A tryptophan in a loop, flanked by acidic residues and an arginine, marks the binding site on this target, a DUF4240 domain-containing protein from Bacteroidota. The binder is a 63-residue helical minibinder. Every structure and every effect on binding described here is computed, not measured.

Target sequence: MFKRFFQKQNSNKISKVDYWKKWELYELFDDLHKSEAIINNIKNNDEAFINFKNDFIEELYEIEGDNVADFTRIWEWFKSAKEWEWFCGEEGSELRTNIFRITDKWKRNQDFINGTKVSLNAEVGVVIEKKSDDDNYGQIRWDTDKEYDTEDWRGLFGSFLSSGGEIISQDYQFRFINDDGTMKKSSN

Starting binder: SVPISPELAAEIQRIILRKDGTEDEKVDELAEAIGKAPLTKGEYHIVLDEATAALILVLRANR

A model of the two together, with the target as the first chain:
């Protein structure tokens, strides 16, 4: 099911090559293989390290083989210094930063899919598909009476969250827009 | 991360949107603008994203 979902998404939007370019997967896997080389060179008999190393190598094998579409566990490991960088020290810091950058953008765009309802600074809105072919990230249509009131975070939904943005209940009832971001019809 | 001032964000935008210059030249200009040099390619993208977010926040303040 997971593989079928990602294959459908790829066939609906872009080729595999274009998907890999969009999400910087060539650079991501290059960095993950560098990370694997570092882990394999560490001499550490601590059980926590051995478990992490085995989990990392197994996960890399899974996502590289036929499960490349789910980077959530890599994202979790590389988002803080308490995982990858704790074992690898400063040598691993640049890799952590770049792997997190790539996977966080991917992860947050999985969280902010079309139809996701959001809030920021007492405004509410919905993520809609951007009509441009260039970056094809979702944008936010705010619930206002303006004919056009969109905000393009350029796929930086991680920054949206850190700025106080939130995903809100999908049961939220908009005042001016439909759930798809189009304007509600008015008798006026 | 350190907040990017509107002035710094505008300078970063000027560097990024400049139609002339190589990527290596833009990396060097960006490093000078933020007071850190040299930047790796990964660091360049991080600062670019942070500057983009800072400019979005400036635009929001004027909505």
């Amino acid at each position: 099911m997971f593989k079928r979902f990602f294959q459908k998404q790829n066939s609906n939007k872009i080729s595999k090559v274009d998907y890999w370019k969009k999400w910087e997967l060539y650079e991501l896997f290059d960095d993950l293989h560098k990370s694997e080389a570092i882990i394999n060179n560490i001499k550490n008999n601590d059980e926590a390290f051995i478990n992490f190393k085995n989990d990392f190598i197994e996960e890399l094998y899974e996502i590289e083989g036929d499960n490349v579409a789910d980077f959530t566990r890599i994202w979790e490991w590389f988002k803080s210094a308490k995982e990858w960088e704790w074992f690898c020290g400063e040598e691993g810091s640049e890799l952590r930063t770049n792997i997190f950058r790539i996977t966080d953008k991917w992860k947050r765009n999985q969280d902010f899919i079309n139809g996701t309802k959001v809030s920021l600074n007492a405004e509410v809105g919905v993520v809609i598909e951007k009509k441009s072919d260039d970056d094809n990230y979702g944008q936010i249509r705010w619930d206002t009476d303006k004919e056009y009131d969109t905000e393009d975070w350029r796929g930086l939904f991680g920054s949206f969250l850190s700025s106080g943005g939130e995903i809100i209940s999908q049961d939220y009832q908009f005042r001016f827009i439909n759930d798809d971001g189009t304007m509600k019809k008015s008798s006026n | 991360s350190v907040p990017i001032s509107p002035e710094l964000a505008a300078e970063i935008q000027r560097i990024i949107l400049r139609k002339d210059g190589t990527e290596d030249e833009k990396v060097d200009e960006l490093a000078e603008a933020i007071g850190k040099a040299p930047l790796t390619k990964g660091e360049y993208h991080i600062v670019l994203d942070e500057a983009t977010a800072a400019l979005i926040l400036v635009l929001r303040a004027n909505r």

Each variant is made from the baseline, the best design so far.

## Variant 1

Q: Binder Thr40 hydrogen-bonds to target Glu94. Binder Arg60, on helix 3, lies against target Leu120 and forms salt bridges with Glu123 and Glu151. After changing threonine 40 to lysine and arginine 60 to leucine, is the binder predicted to hold on as well as before?

A: No, far less well, so the baseline stays. No reliable bound arrangement emerges. Leucine cannot pair with the glutamates, a plausible cost, but either change could be responsible.

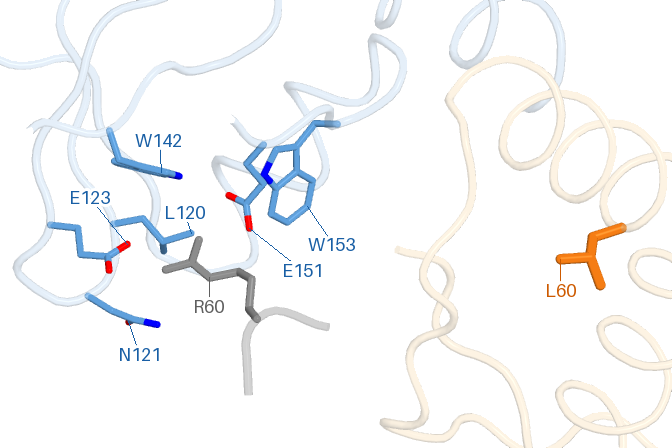
Arginine 60 to leucine, overlaid on the earlier pose, with the old side chain gray, the new one orange and target residues including Glu123 and Glu151 blue. Dashes in these pictures mark polar contacts in a single prediction; the text follows the consensus of the predictions, so the two can differ.

## Variant 2

Q: Binder Leu57, on helix 3, rests on target Trp153, while the binder's terminal Arg63 pairs with target Glu123 and Asp149. Should changing leucine 57 to phenylalanine and arginine 63 to isoleucine make binding worse?

A: Yes, predicted binding is far worse. The binder's placement is uncertain, so no new contacts are available to explain the loss.

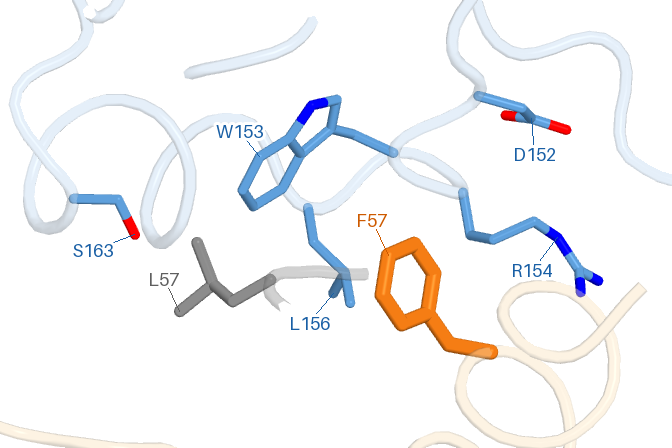
Leucine 57 to phenylalanine, overlaid on the earlier pose near target Trp153 and Leu156.

## Variant 3

Q: Binder Arg60 and Arg63 reach the target's acidic cluster of Glu123, Asp149 and Glu151. Does changing arginine 60 to methionine and arginine 63 to methionine reduce affinity?

A: Yes, modelled affinity falls sharply, and the complex has no dependable structure. Methionine is long but neutral, which suggests that length alone does not satisfy this cluster.

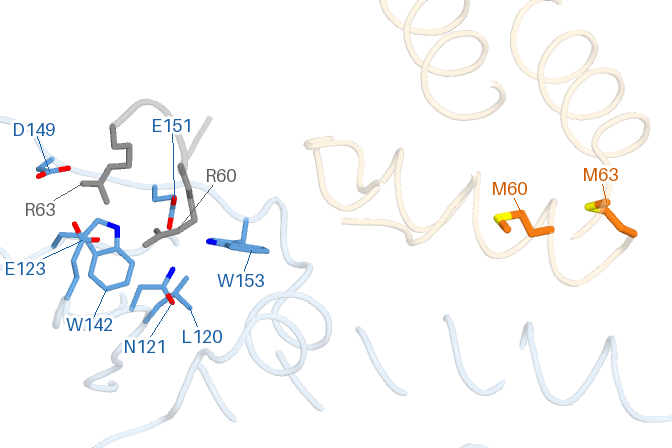
Arginine 60 to methionine and arginine 63 to methionine, overlaid on the earlier pose near target Glu123, Asp149 and Glu151.

## Variant 4

Q: Binder Leu57 meets target Trp153, and binder Arg63 bridges target Glu123 and Asp149. What would you expect from changing leucine 57 to glycine and arginine 63 to lysine?

A: Binding is expected to weaken greatly. The binder cannot be placed reliably. Since lysine keeps the charge, suspicion falls on glycine, which removes a nonpolar side chain and tends to loosen helices.

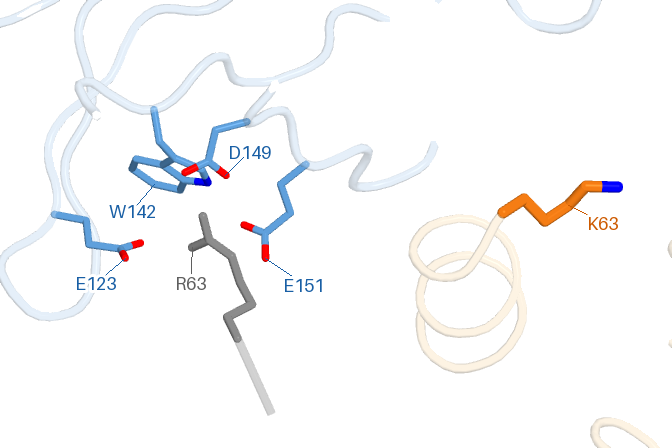
Arginine 63 to lysine, overlaid on the earlier pose near target Glu123 and Asp149.

## Variant 5

Q: On binder helix 3, Ile46 leans on target Arg101, and Ala53 grazes target Leu156 and Ser159. Is binding preserved, improved or reduced after changing isoleucine 46 to glutamine and alanine 53 to valine?

A: Predicted binding is greatly improved, and both changes enter the baseline. Val53 settles against target Ser159, while Gln46 only brushes target Thr97 and Arg101. Target Arg154 loses contact with binder Thr52 but engages helix 2, pairing with Glu23 and touching Val27. Valine may fill space that alanine leaves empty, and glutamine may suit its polar surroundings, but their contributions cannot be separated.

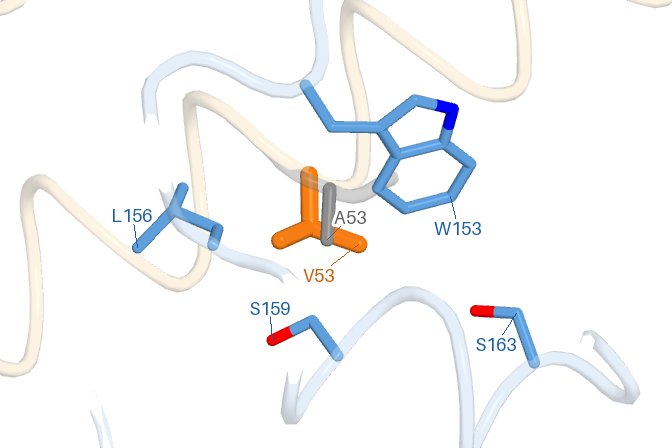
Alanine 53 to valine, near target Trp153, Leu156 and Ser159.

## Variant 6

Q: Binder Glu23 forms a salt bridge with target Arg154, and binder Glu43, on helix 3, sits near target Glu94. Does changing glutamate 23 to glutamine and glutamate 43 to lysine raise predicted binding?

A: It does, and both changes are carried forward. Gln23 gives up the salt bridge for a hydrogen bond to the backbone of target Asp152, and Lys43 just reaches Glu94. Binder Asp24 now pairs with target Lys130, though it also nears the like-charged Asp152, and binder Arg63 meets target Trp142. Less negative charge beside the target's acidic residues probably helps.

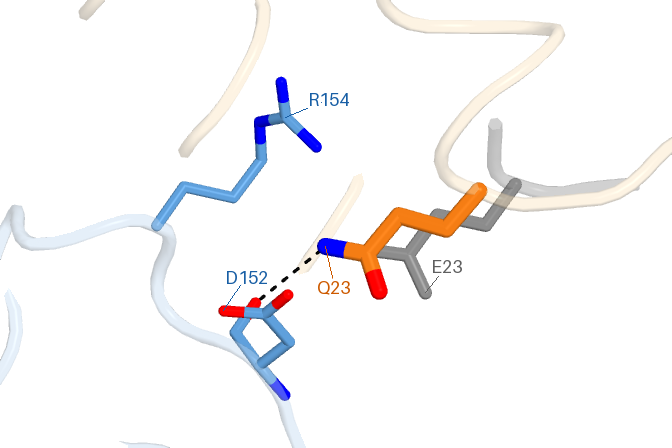
Glutamate 23 to glutamine, beside target Asp152 and Arg154.

## Variant 7

Q: Binder Asp24 pairs with target Lys130 and Arg154, and binder Arg60 with target Glu123 and Glu151. After changing aspartate 24 to glutamine and arginine 60 to glutamine, does the binder still hold on as well?

A: No, its predicted hold is much weaker. Gln24 hydrogen-bonds to Arg154, and Gln60 still lies against target Leu120 and Glu151, but the salt bridges at both positions vanish. Neutral contacts appear to be a poor substitute for charge pairing at one or both.

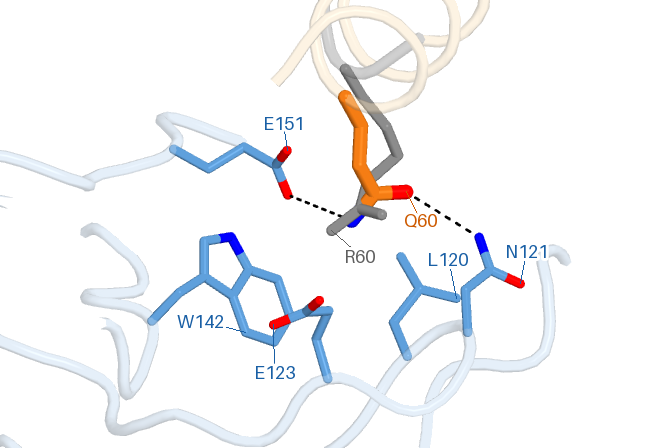
Arginine 60 to glutamine, near target Leu120, Glu123 and Glu151.

## Variant 8

Q: On binder helix 3, Lys41 touches target Glu27, and Ile56 rests on target Trp153. Should changing lysine 41 to arginine and isoleucine 56 to lysine leave binding worse than the baseline's?

A: Yes, it is computed to be far worse. Arg41 pairs with target Glu27 and Asp31 but approaches the positive Arg101. Lys56 stays on Trp153 and hydrogen-bonds to the backbone of target Asp152. The binder shifts, gaining some packing but losing Gln23's bond to that backbone and Asp24's pairing with target Lys130. Repulsion, or a charge replacing a nonpolar side chain, may outweigh the gains.

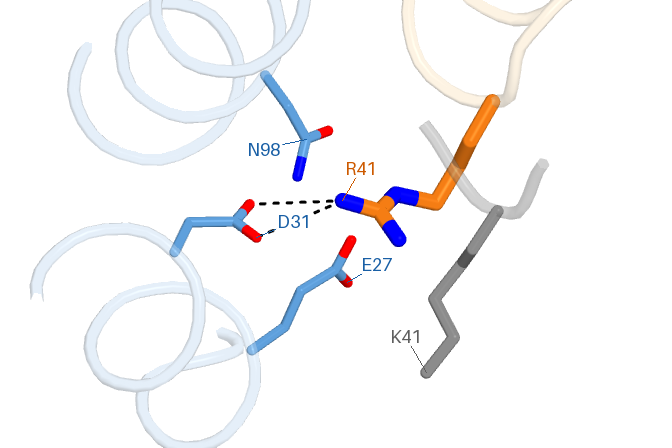
Lysine 41 to arginine, near target Glu27, Asp31 and Asn98.

## Variant 9

Q: Binder His45, on helix 3, lies against target Arg101, and binder Arg60 bridges target Glu123 and Glu151. Does changing histidine 45 to arginine and arginine 60 to asparagine reduce affinity?

A: Yes, predicted affinity decreases. The binder moves, with Arg45 still against Arg101. Asn60 hydrogen-bonds to Glu151, which probably makes up only partly for the missing salt bridges.

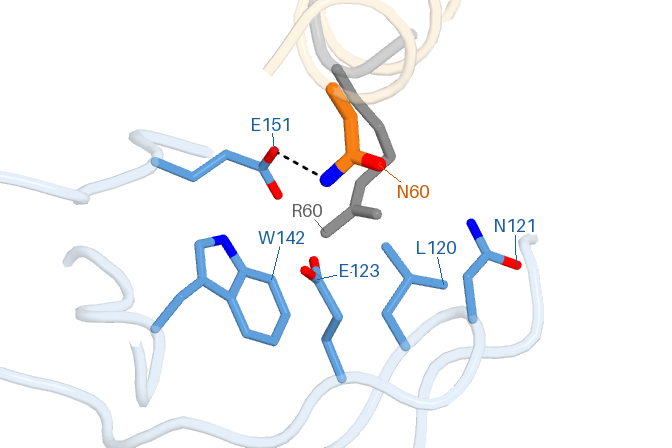
Arginine 60 to asparagine, near target Glu123 and Glu151.

## Variant 10

Q: Binder Lys41 contacts target Glu27, and binder Arg60 meets target Leu120, Glu123 and Glu151. What, if anything, should changing lysine 41 to histidine and arginine 60 to serine do to binding?

A: It is expected to weaken it severely. No trustworthy complex emerges. Serine has neither arginine's reach nor its charge, a likely cause, though histidine may contribute.

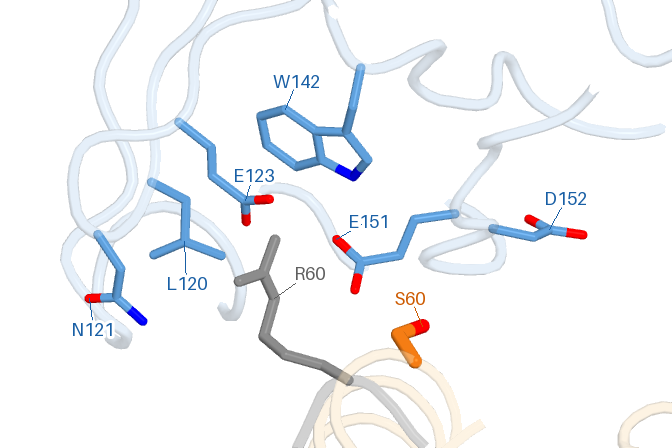
Arginine 60 to serine, overlaid on the earlier pose near target Leu120, Glu123 and Glu151.

## Variant 11

Q: Binder Lys41 touches target Glu27, and binder Arg63 engages target Glu123, Trp142 and Asp149. Is binding preserved, improved or reduced after changing lysine 41 to alanine and arginine 63 to glutamine?

A: Predicted binding is roughly preserved, and the baseline stays. Ala41 hardly reaches Glu27, Gln63 makes no lasting contact, and binder His45 picks up target Glu24. Arg63's salt bridges therefore seem dispensable here, perhaps because a chain end is mobile and exposed to water.

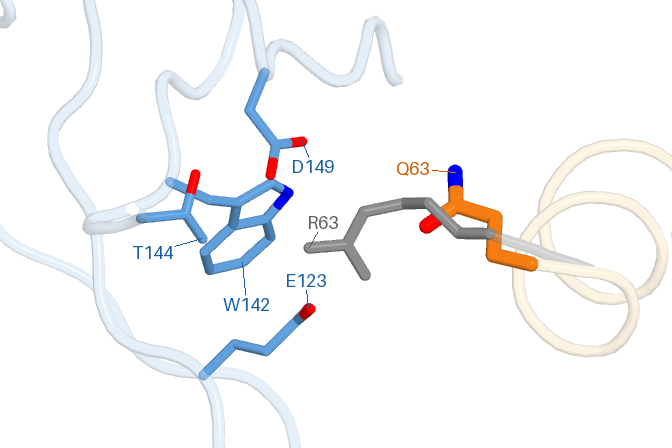
Arginine 63 to glutamine, near target Glu123, Trp142 and Asp149.

## Variant 12

Q: Binder Asp20, in a loop, has no regular partner on the target, while binder Val27 touches target Arg154. Does changing aspartate 20 to serine and valine 27 to isoleucine raise binding?

A: It doesn't; modelled binding is about flat, and neither change is kept. Ser20 remains unengaged, and Ile27 meets Arg154 as valine does, which may explain the tie. Binder Thr52 regains Arg154, while Asp24 loses its salt bridge to target Lys130.

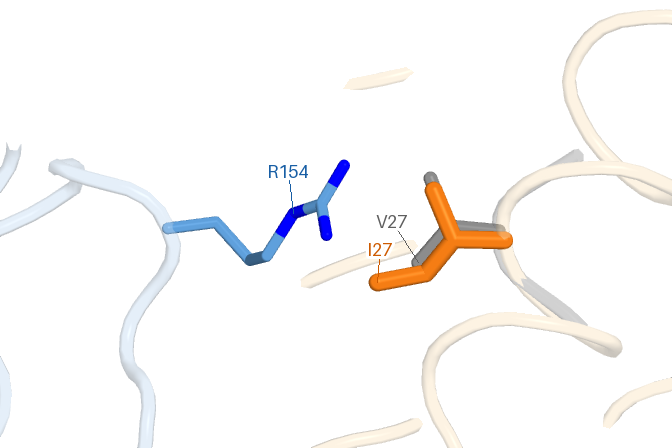
Valine 27 to isoleucine, beside target Arg154.

## Variant 13

Q: In this baseline, binder Leu57 only skims target Trp153 and Ser163, while binder Arg63 engages target Glu123, Trp142 and Asp149. After changing leucine 57 to phenylalanine and arginine 63 to phenylalanine, does the binder hold on as well?

A: No, it is predicted to hold on far less well. Neither ring finds a stable partner, and the binder shifts, losing contacts with target Glu27, Arg101 and Lys130. Since glutamine is tolerated at position 63, the bulky rings are likelier culprits than the lost charge.

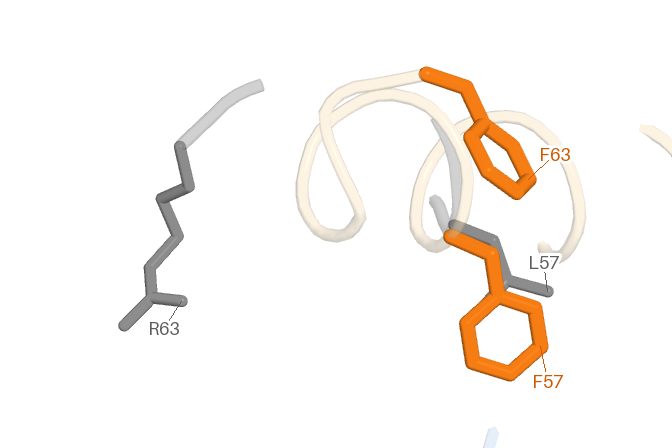
Leucine 57 to phenylalanine and arginine 63 to phenylalanine, with the old binder overlaid on the new pose and no target residue near enough to draw.

## Variant 14

Q: On binder helix 3, His45 rests against target Arg101, and Thr52 against target Leu156. Does changing histidine 45 to asparagine and threonine 52 to isoleucine reduce affinity?

A: No, computed affinity seems steady, and the baseline stays. Both positions keep their partners, while Asn45 adds hydrogen bonds to target Glu24 and Glu27, and Ile52 reaches target Arg154. Binder Lys43 and Asp49 pair with target Glu94 and Arg101 respectively, and binder Asp24 loses target Lys130. The contacts do not explain why these gains bring no benefit.

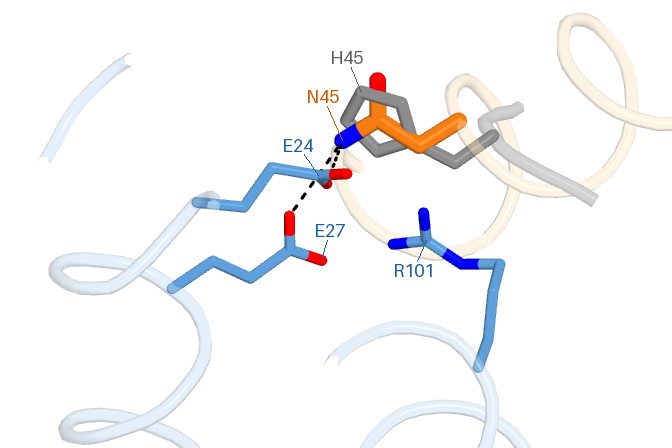
Histidine 45 to asparagine, near target Glu24, Glu27 and Arg101.

## Variant 15

Q: Binder His45 meets target Arg101, and binder Val53 sits against target Leu156 and Ser159. What would you expect changing histidine 45 to alanine and valine 53 to histidine to do?

A: Probably nothing: predicted binding is about the same, and neither change is kept. Ala45 only grazes target Glu24 and Arg101, while His53 contacts target Trp153 and Ser159 and hydrogen-bonds to Ser163. Binder Asp49 gains a salt bridge to target Lys105 as Asp24 loses its link to target Lys130. Gains and losses may cancel.

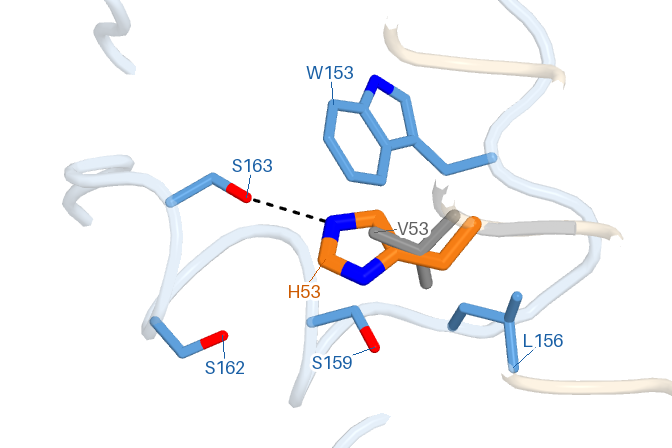
Valine 53 to histidine, near target Trp153, Ser159 and Ser163.

## What the target wants

The best design is variant 6, predicted to bind far better than the start. It carries glutamate 23 to glutamine, glutamate 43 to lysine, isoleucine 46 to glutamine and alanine 53 to valine.

Final binder: SVPISPELAAEIQRIILRKDGTQDEKVDELAEAIGKAPLTKGKYHQVLDEATVALILVLRANR

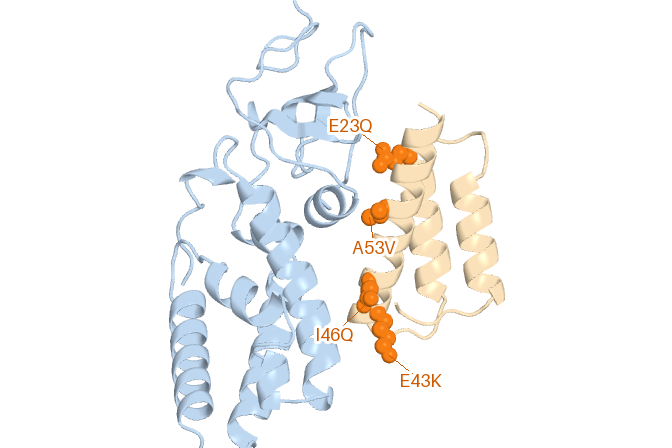
The final complex, with the target pale blue, the binder pale orange and side chains that differ from the start as orange spheres.

Because changes come in pairs, preferences at single positions are inferences. The predictions most consistently favor a long, positive side chain at binder position 60, where arginine meets target Glu123 and Glu151. Along helix 3, they favor nonpolar Ile56 on target Trp153, something larger than alanine at 53 near target Leu156 and Ser159, polar glutamine at 46, and no negative charge at 43 beside target Glu94. On helix 2, they favor neutral Gln23 at the backbone of target Asp152, with acidic Asp24 and a branched nonpolar residue at 27 against target Arg154.

Binder positions 20, 41, 45, 52 and 63 each tolerate at least one replacement. The predictions argue against neutral residues at 60, glycine or phenylalanine at 57, and lysine at 56 combined with arginine at 41. Extra salt bridges do not by themselves ensure stronger predicted binding.